The target is a Mov34/MPN/PAD-1 family protein from Pseudomonadota, or possibly a single domain of it. The site spans parts of its helices, several strands and the neighbouring loops, and the binder is a 63-residue minibinder. Nothing here is measured: all structures and binding effects are computational predictions.

Target sequence: MTSRIFLLPDYRGRVLFDDRVLRHMYKYTQTRFWHCEAGGQLFSETPHESSVVVSVVSGPHLRDSRSRHNFVPDLTSATRDRQSQFSLGRHAVGLWHTHPEANPSPSNQDYETTWKYLEAFDGMMNGFLLVILGNYGNPFNMVVWMATTNKVDSWVKLTEA

Starting binder: DVKERAEKTAKILEKMLSKKKGISVKLVASEDGKEFDVELFDKDGNFLKKIPIENVNLFNWDN

Each candidate is compared with the parent, meaning the best design so far.

If A6L and I51D are introduced into the starting binder, binding is predicted to weaken greatly. In the parent, helical Ala6 rests against the target's Phe86, and strand residue Ile51 against its Phe121. The candidate cannot be placed reliably on the target, so its contacts offer no explanation. Crowding by leucine and a charge beside an aromatic ring are both possible causes.

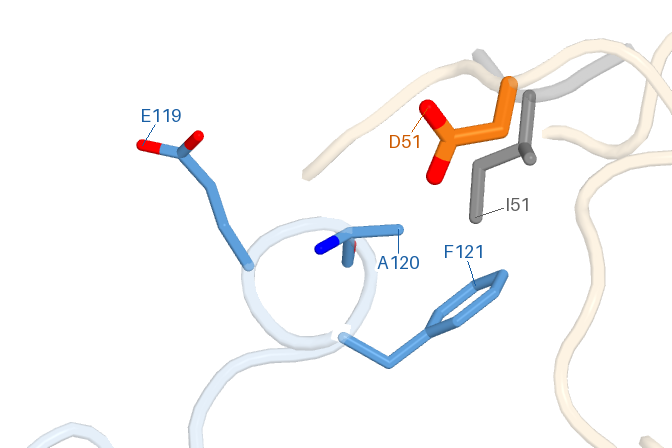
I51D near the target's Glu119, Ala120 and Phe121, with the old side chain gray, the new one orange and target residues blue. Throughout, dashed lines are the polar contacts of just the one model drawn; only those that persist from model to model count as bonds in the text.

Relative to the parent, R5Q with D62E seems to favor complex formation in the model. On the binder's helix, Gln5 stays against the target's Phe86 and Gly89 but lacks arginine's hydrogen bond to the Ser87 backbone. In the binder's tail, Glu62 trades a hydrogen bond with the target's Arg12 for bonds to the backbone of His48 and Ser50. This new attachment may help, though the two effects cannot be separated. Both replacements are carried forward.

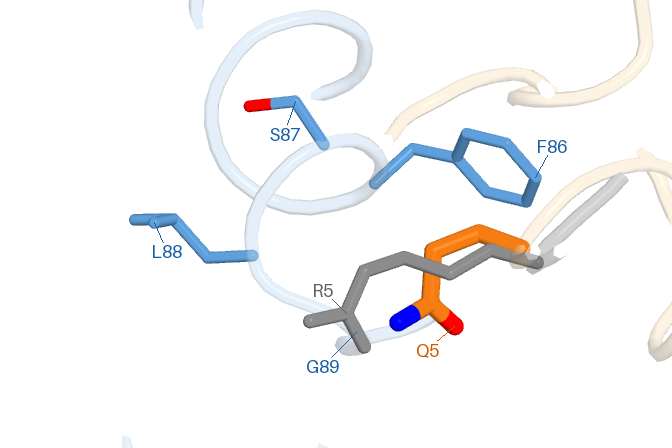
R5Q beside the target's Phe86, Ser87 and Gly89.

After A6Y and I51V, the predicted affinity is much lower. Tyr6 touches the target's Phe86 and Ser87, while the shorter Val51 leaves Ala120 and Phe121 and only grazes Met124. The binder shifts, and its Val2 and Gln5 lose contacts with the target helix. Position 6 may have little room, or position 51 may need isoleucine's reach.

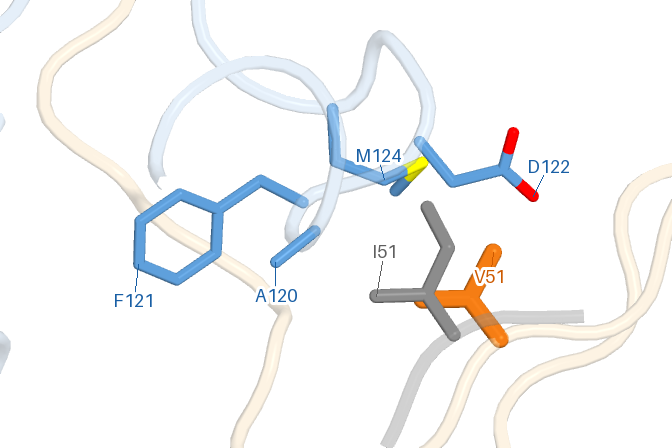
I51V with the target's Ala120, Phe121 and Met124.

Consider D1R, F59Y, W61F and E62D, which together worsen predicted binding sharply. The parent's tail residue Phe59 occupies a hydrophobic pocket lined by the target's Leu8, Val15, Val52, Val93, Leu129 and Met146. Tyr59 loses Val15, Val93 and Leu129, perhaps because its hydroxyl is costly to bury. Phe61 moves from the target's His48 and Met125 toward Arg12 and Met146, and neither Arg1 nor Asp62 holds a lasting contact.

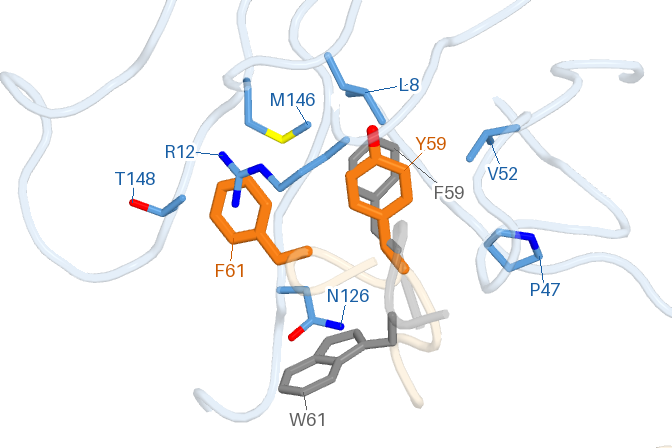
F59Y and W61F among the target's Leu8, Arg12, Val52 and Met146.

Next to the parent, the E54I and L58F candidate is predicted to bind worse. In the binder's loop, Ile54 still lies along the target's Arg82, Gln83 and Phe86, but cannot make glutamate's hydrogen bond to Gln83. Phe58 keeps the target's Pro47 and His91 and adds His48. The extra nonpolar bulk may not repay the lost polar interactions, which include the bond from binder Lys49 to the target's Ala120 backbone.

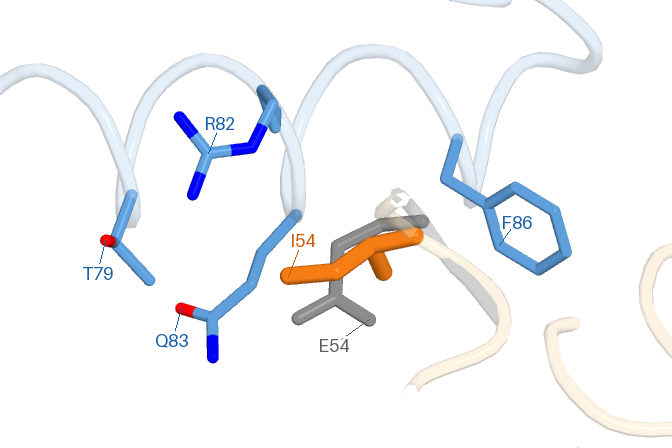
E54I against the target's Arg82, Gln83 and Phe86.

My read on L17F with K49R is probably no real difference in predicted affinity. Helical Phe17 meets the target's Met124 more fully than leucine does. On the strand, Arg49 keeps lysine's hydrogen bond to the target's Ala120 backbone and adds one to that of Asp122, while binder Ile51 loses Ala120. The changes may offset one another, and the parent stays.

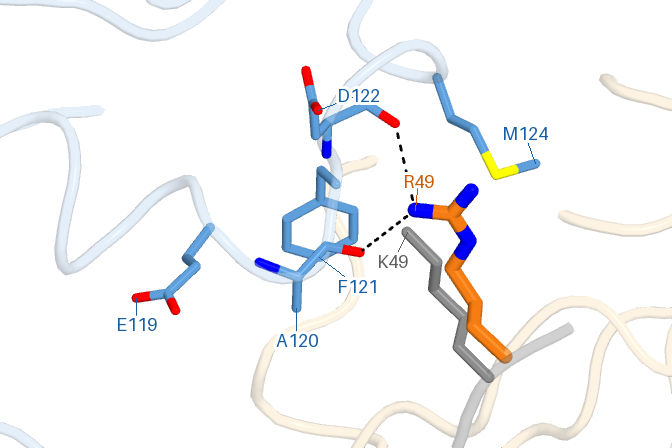
K49R near the target's Ala120, Asp122 and Met124.

If I51R, E54L, V56I and N60R are introduced, binding is expected to weaken greatly. Arg51 abandons the target's Ala120 and Phe121 for a salt bridge with Asp122. Leu54 loses Arg82 and the Gln83 hydrogen bond, and Ile56 only brushes Phe121. The parent's Asn60 hydrogen-bonds with the target's Arg12, Pro47, Glu49 and Asn126, whereas Arg60 just rests on Met125. The salt bridge appears insufficient to cover such widespread losses.

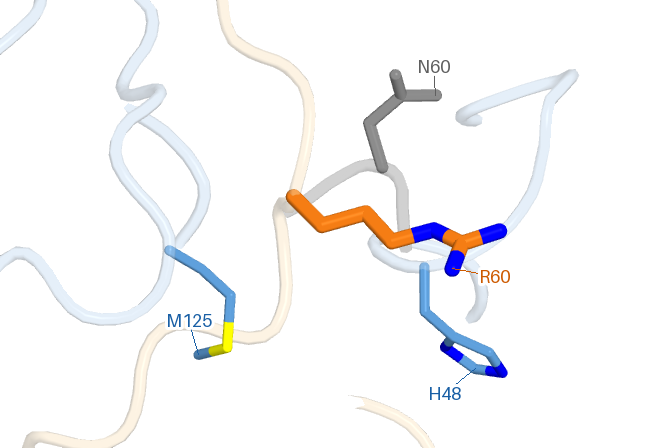
N60R with the target's His48 and Met125, the old binder overlaid on the new pose.

Relative to the parent, Q5H, L13F, I53L and N60K seem to strongly disfavor complex formation in the model. His5 gains a hydrogen bond to the target's His91, and Leu53 keeps isoleucine's contact with Phe86. However, helical Phe13 loses leucine's contact with the target's Phe121, and Lys60 retains only the Pro47 backbone bond from asparagine's network. A positive side chain at 60 may sit poorly near the target's Arg12, though neither such candidate isolates it.

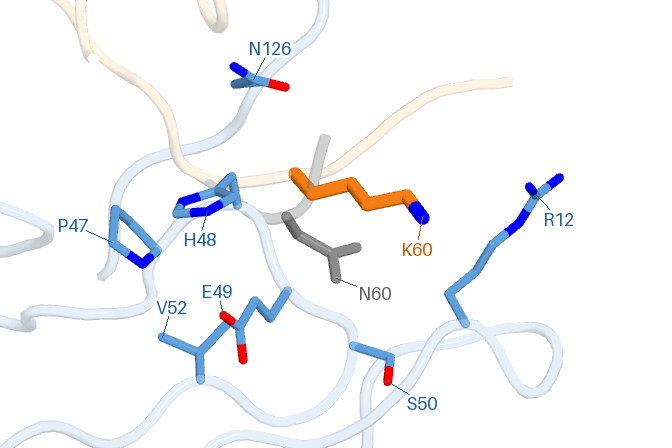
N60K among the target's Arg12, Pro47, His48 and Asn126.

After K20Q and I51E, the computed affinity is lower. Helical position 20 scarcely reaches the target with either side chain. Glu51 still touches the target's Ala120 and Phe121, but puts a carboxylate where isoleucine offers a nonpolar surface. That mismatch is the likelier cause, and it shows how contacts can persist with less suitable chemistry.

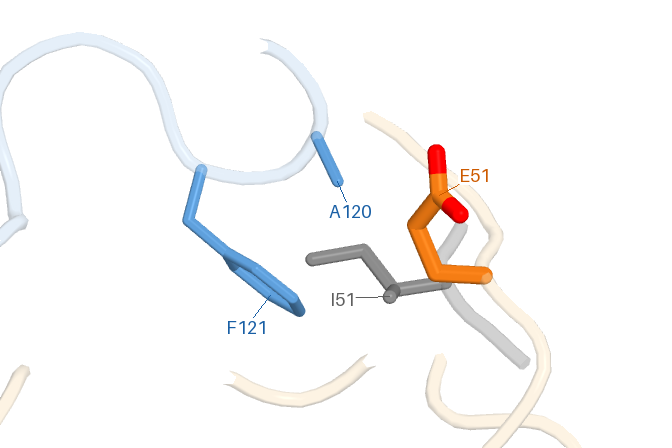
I51E against the target's Ala120 and Phe121.

Consider E54Y, N55E, N60F and E62D, which together improve predicted binding. Tyr54 keeps the hydrogen bond to the target's Gln83 and extends along that helix to Thr79. Glu55 turns asparagine's hydrogen bond with the target's Arg82 into a salt bridge. Phe60 and Asp62 give up their predecessors' hydrogen bonds and touch only lightly, while binder Phe59 gains a backbone bond with the target's Gly127 and contact with Phe128.

The gain may come from the target helix, a better seated Phe59, or both. The Asn60 network is evidently dispensable in this combination. This candidate becomes the parent, with position 62 back to aspartate.

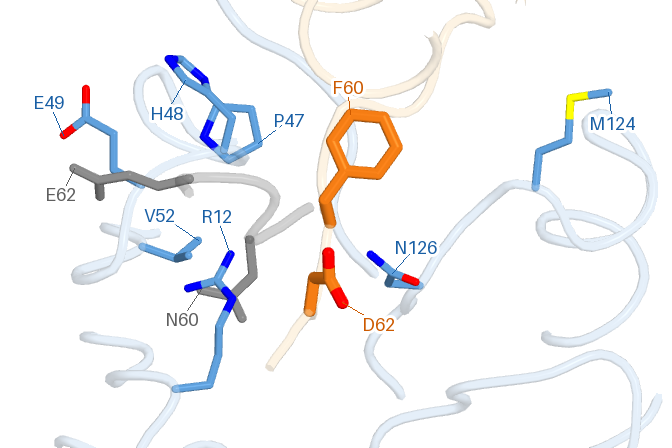
N60F and E62D near the target's Arg12, Pro47, His48 and Asn126.

Next to the parent, the Y54Q and F59L candidate is predicted to bind far worse. Gln54 loses the target's Thr79 and Arg82 and the hydrogen bond to Gln83. Leu59 remains in the pocket but loses Leu8, Val15, Val93, Met146 and the Gly127 backbone bond. Removing both rings probably loosens two parts of the interface at once.

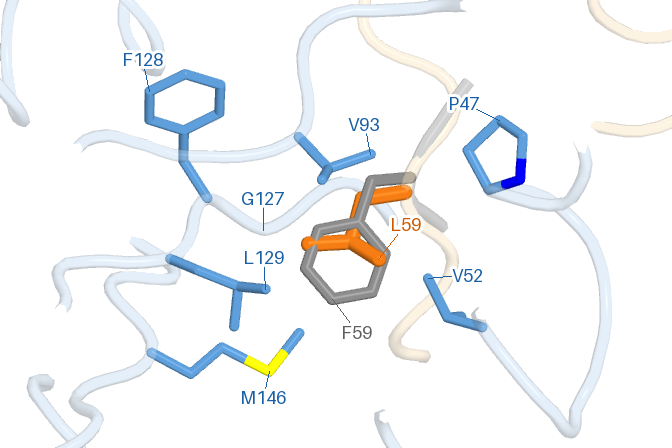
F59L among the target's Val52, Val93, Leu129 and Met146.

My read on D1P, M16I, K20E and F59A is a probable loss in predicted affinity. Binder positions 1, 16 and 20 have little or no target contact before or after. Ala59 is too small to fill the pocket and touches only the target's Pro47. Binder Phe60 picks up the target's Val15 and Val52, so the neighbouring ring may partly compensate.

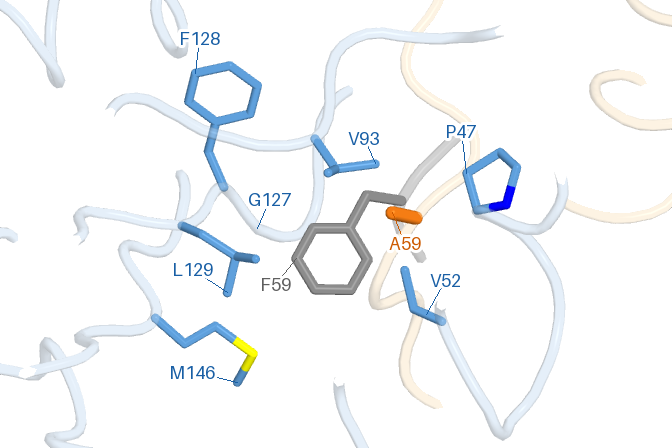
F59A with the target's Pro47, Val52, Val93 and Leu129.

If F59Q and W61R are introduced, binding is predicted to weaken. Gln59 hydrogen-bonds to the target's Gly127 backbone but loses much of the hydrophobic lining, including Val52, Leu129 and Met146. Arg61 leaves the target's Asn126 for Glu49 and Ser50. Binder Phe60 again moves in, reaching Val52 and Leu129, which suggests that the pocket prefers a ring to a polar amide.

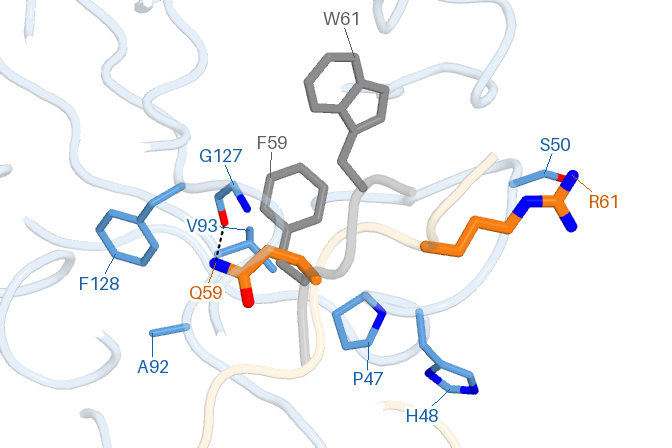
F59Q and W61R near the target's Pro47, Ser50, Val93 and Gly127.

Relative to the parent, L40D with F59L seems to disfavor complex formation in the model. Strand residue Leu40 lies against the target's Met124, whereas Asp40 brings a negative charge close to its Asp122. Leu59 this time keeps the Gly127 backbone bond and most of the pocket, missing Leu8 and Val15. Repulsion and incomplete filling may both contribute. The drop is smaller than with Y54Q and F59L, hinting that Tyr54 matters.

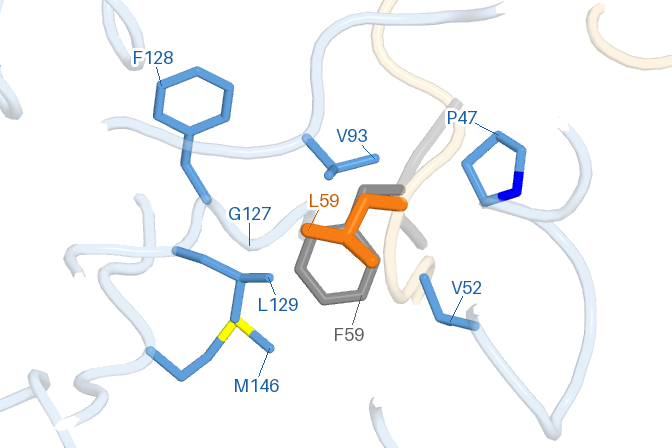
F59L with the target's Val52, Gly127, Leu129 and Met146.

After V2N, T9S, L48N and N57T, the predicted affinity is lower. On the binder's helix, Asn2 loosens valine's contact with the target's Ser87, and Ser9 trades threonine's packing against Phe86 and His91 for a hydrogen bond to His91. Strand position 48 hardly participates either way. In the tail, Thr57 moves from the target's Phe121 to Phe128, and binder Phe59 loses its Gly127 bond. Several small losses may add up.

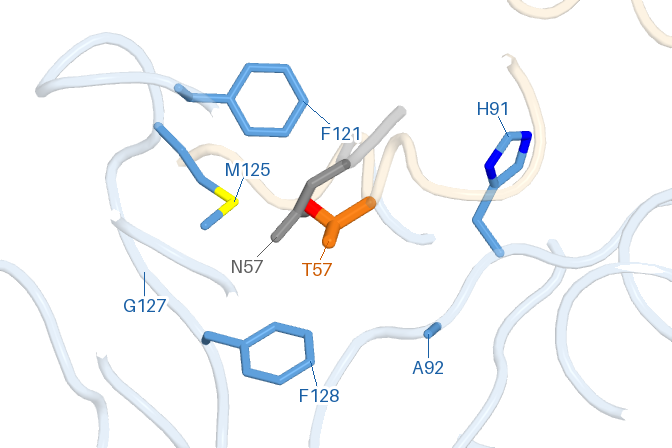
N57T near the target's Phe121, Gly127 and Phe128.

Consider K8R and M16K, both on the binder's helix, which improve predicted binding. Arg8 just reaches the target's Gly89, where lysine has no stable contact. Met16 only skims the target's His48, but Lys16 lies against Met125, as binder Lys20 now does. Binder Asn57 gains a backbone hydrogen bond to the target's Asn126, while Tyr54 loses its bond to Gln83. The lysines' hydrocarbon stems may cover Met125 while leaving their charges in water. Both replacements are carried forward.

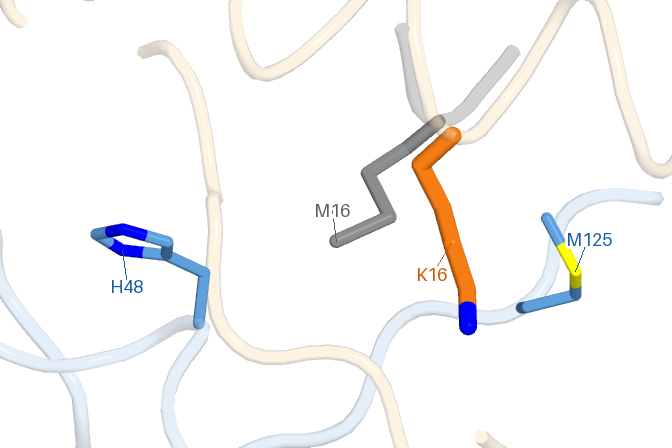
M16K with the target's His48 and Met125.

Next to the parent, the Y54H, F59L, F60Q and D62L candidate is predicted to bind worse. His54 no longer reaches the target's Thr79, and Leu59 loses Leu8 and Phe128. Gln60 gives up phenylalanine's contacts with His48 and Asn126 and the backbone bond to Arg12, while position 62 remains marginal. Binder Lys16 and Lys20 also leave the target's Met125. Reduced coverage across these surfaces is a plausible cause.

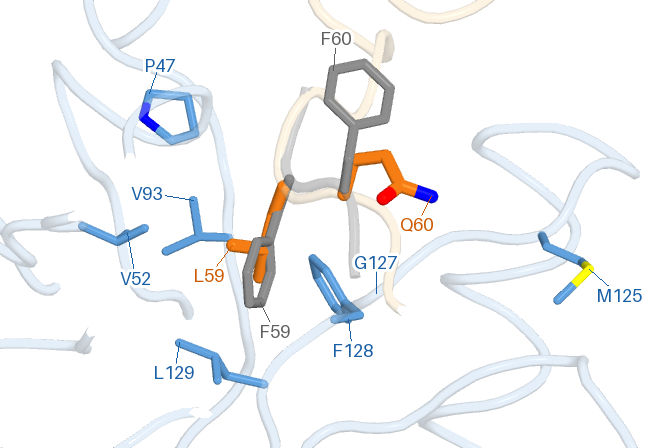
F59L and F60Q among the target's Pro47, Val52, Met125 and Leu129.

My read on L40I with N63L is a probable loss in predicted affinity. Ile40 loses leucine's contact with the target's Met124, and terminal Leu63 has less contact with its Arg12 than asparagine does. Binder Lys16 and Lys20 again come away from the target's Met125. Since isoleucine is as nonpolar as leucine, shape may matter at position 40, although the terminal replacement could also be responsible.

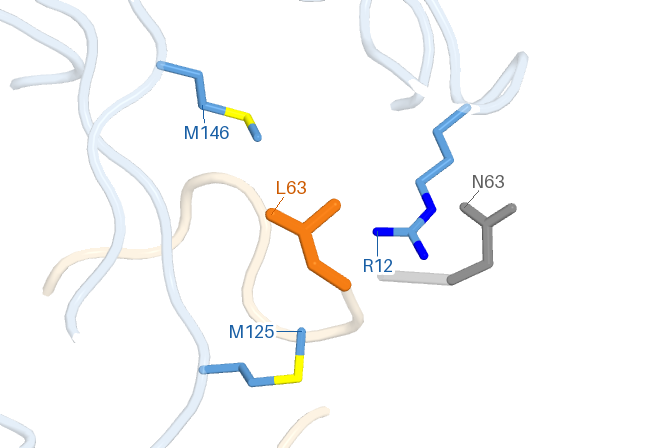
N63L near the target's Arg12, Met125 and Met146, the old binder overlaid on the new pose.

If V2E and K20L are introduced, binding is expected to weaken. Glu2 only grazes the target's Phe86 and Ser87, where valine sits against Ser87. Leu20 fails to keep lysine's contact with the target's Met125, binder Lys16 loses it too, and binder Asn57 lets go of the target's Asn126. Lysine's reach may be more useful here than leucine's hydrophobicity.

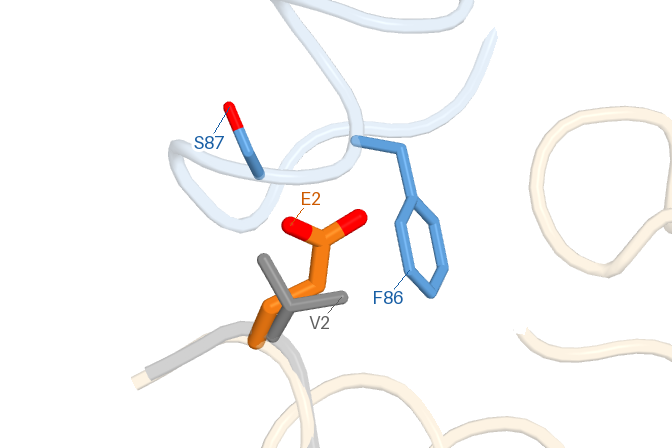
V2E beside the target's Phe86 and Ser87.

The best design overall is the K8R and M16K candidate, which also carries R5Q, E54Y, N55E and N60F. It is predicted to bind far better than the start, and its interface is modelled with confidence.

Final binder: DVKEQAERTAKILEKKLSKKKGISVKLVASEDGKEFDVELFDKDGNFLKKIPIYEVNLFFWDN

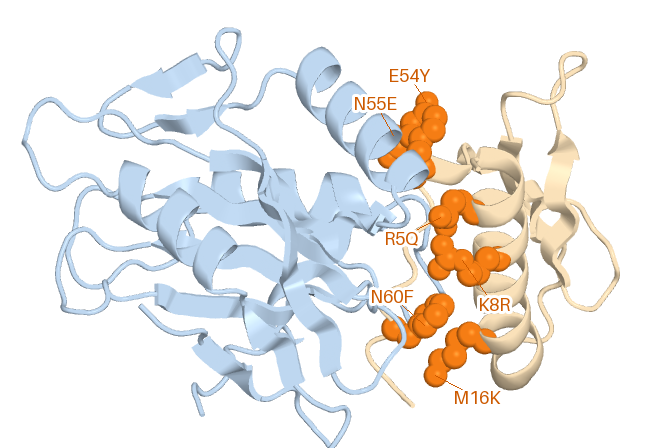
The whole final complex, with the target pale blue, the binder pale orange and side chains that differ from the start as orange spheres.

The predictions favor a binder that fills the target's pocket around Val52, Val93, Leu129 and Met146 with Phe59 and bonds its backbone to Gly127. Binder Asn57, Phe60 and Trp61 support this along the target loop containing Asn126. The target helix from Thr79 to Ser87 suits the long ring of Tyr54 and the negative charge of Glu55 opposite Arg82, with binder Val2, Gln5, Thr9 and Ile53 around the target's Phe86 and Ser87. The target's Phe121 and Met124 favor nonpolar partners, notably Ile51 and Leu40, while its Met125 suits long lysines at 16 and 20. A hydrogen-bond donor at binder position 49, lysine or arginine, meets the target's Ala120 backbone.

The predictions argue against smaller or more polar side chains at binder position 59, charge or shortening at 51, bulk at 6, positive charge at 60 and an acid at 40 near the target's Asp122. Every candidate combines replacements, so these preferences are inferences, best supported at 51 and 59, where the pattern recurs.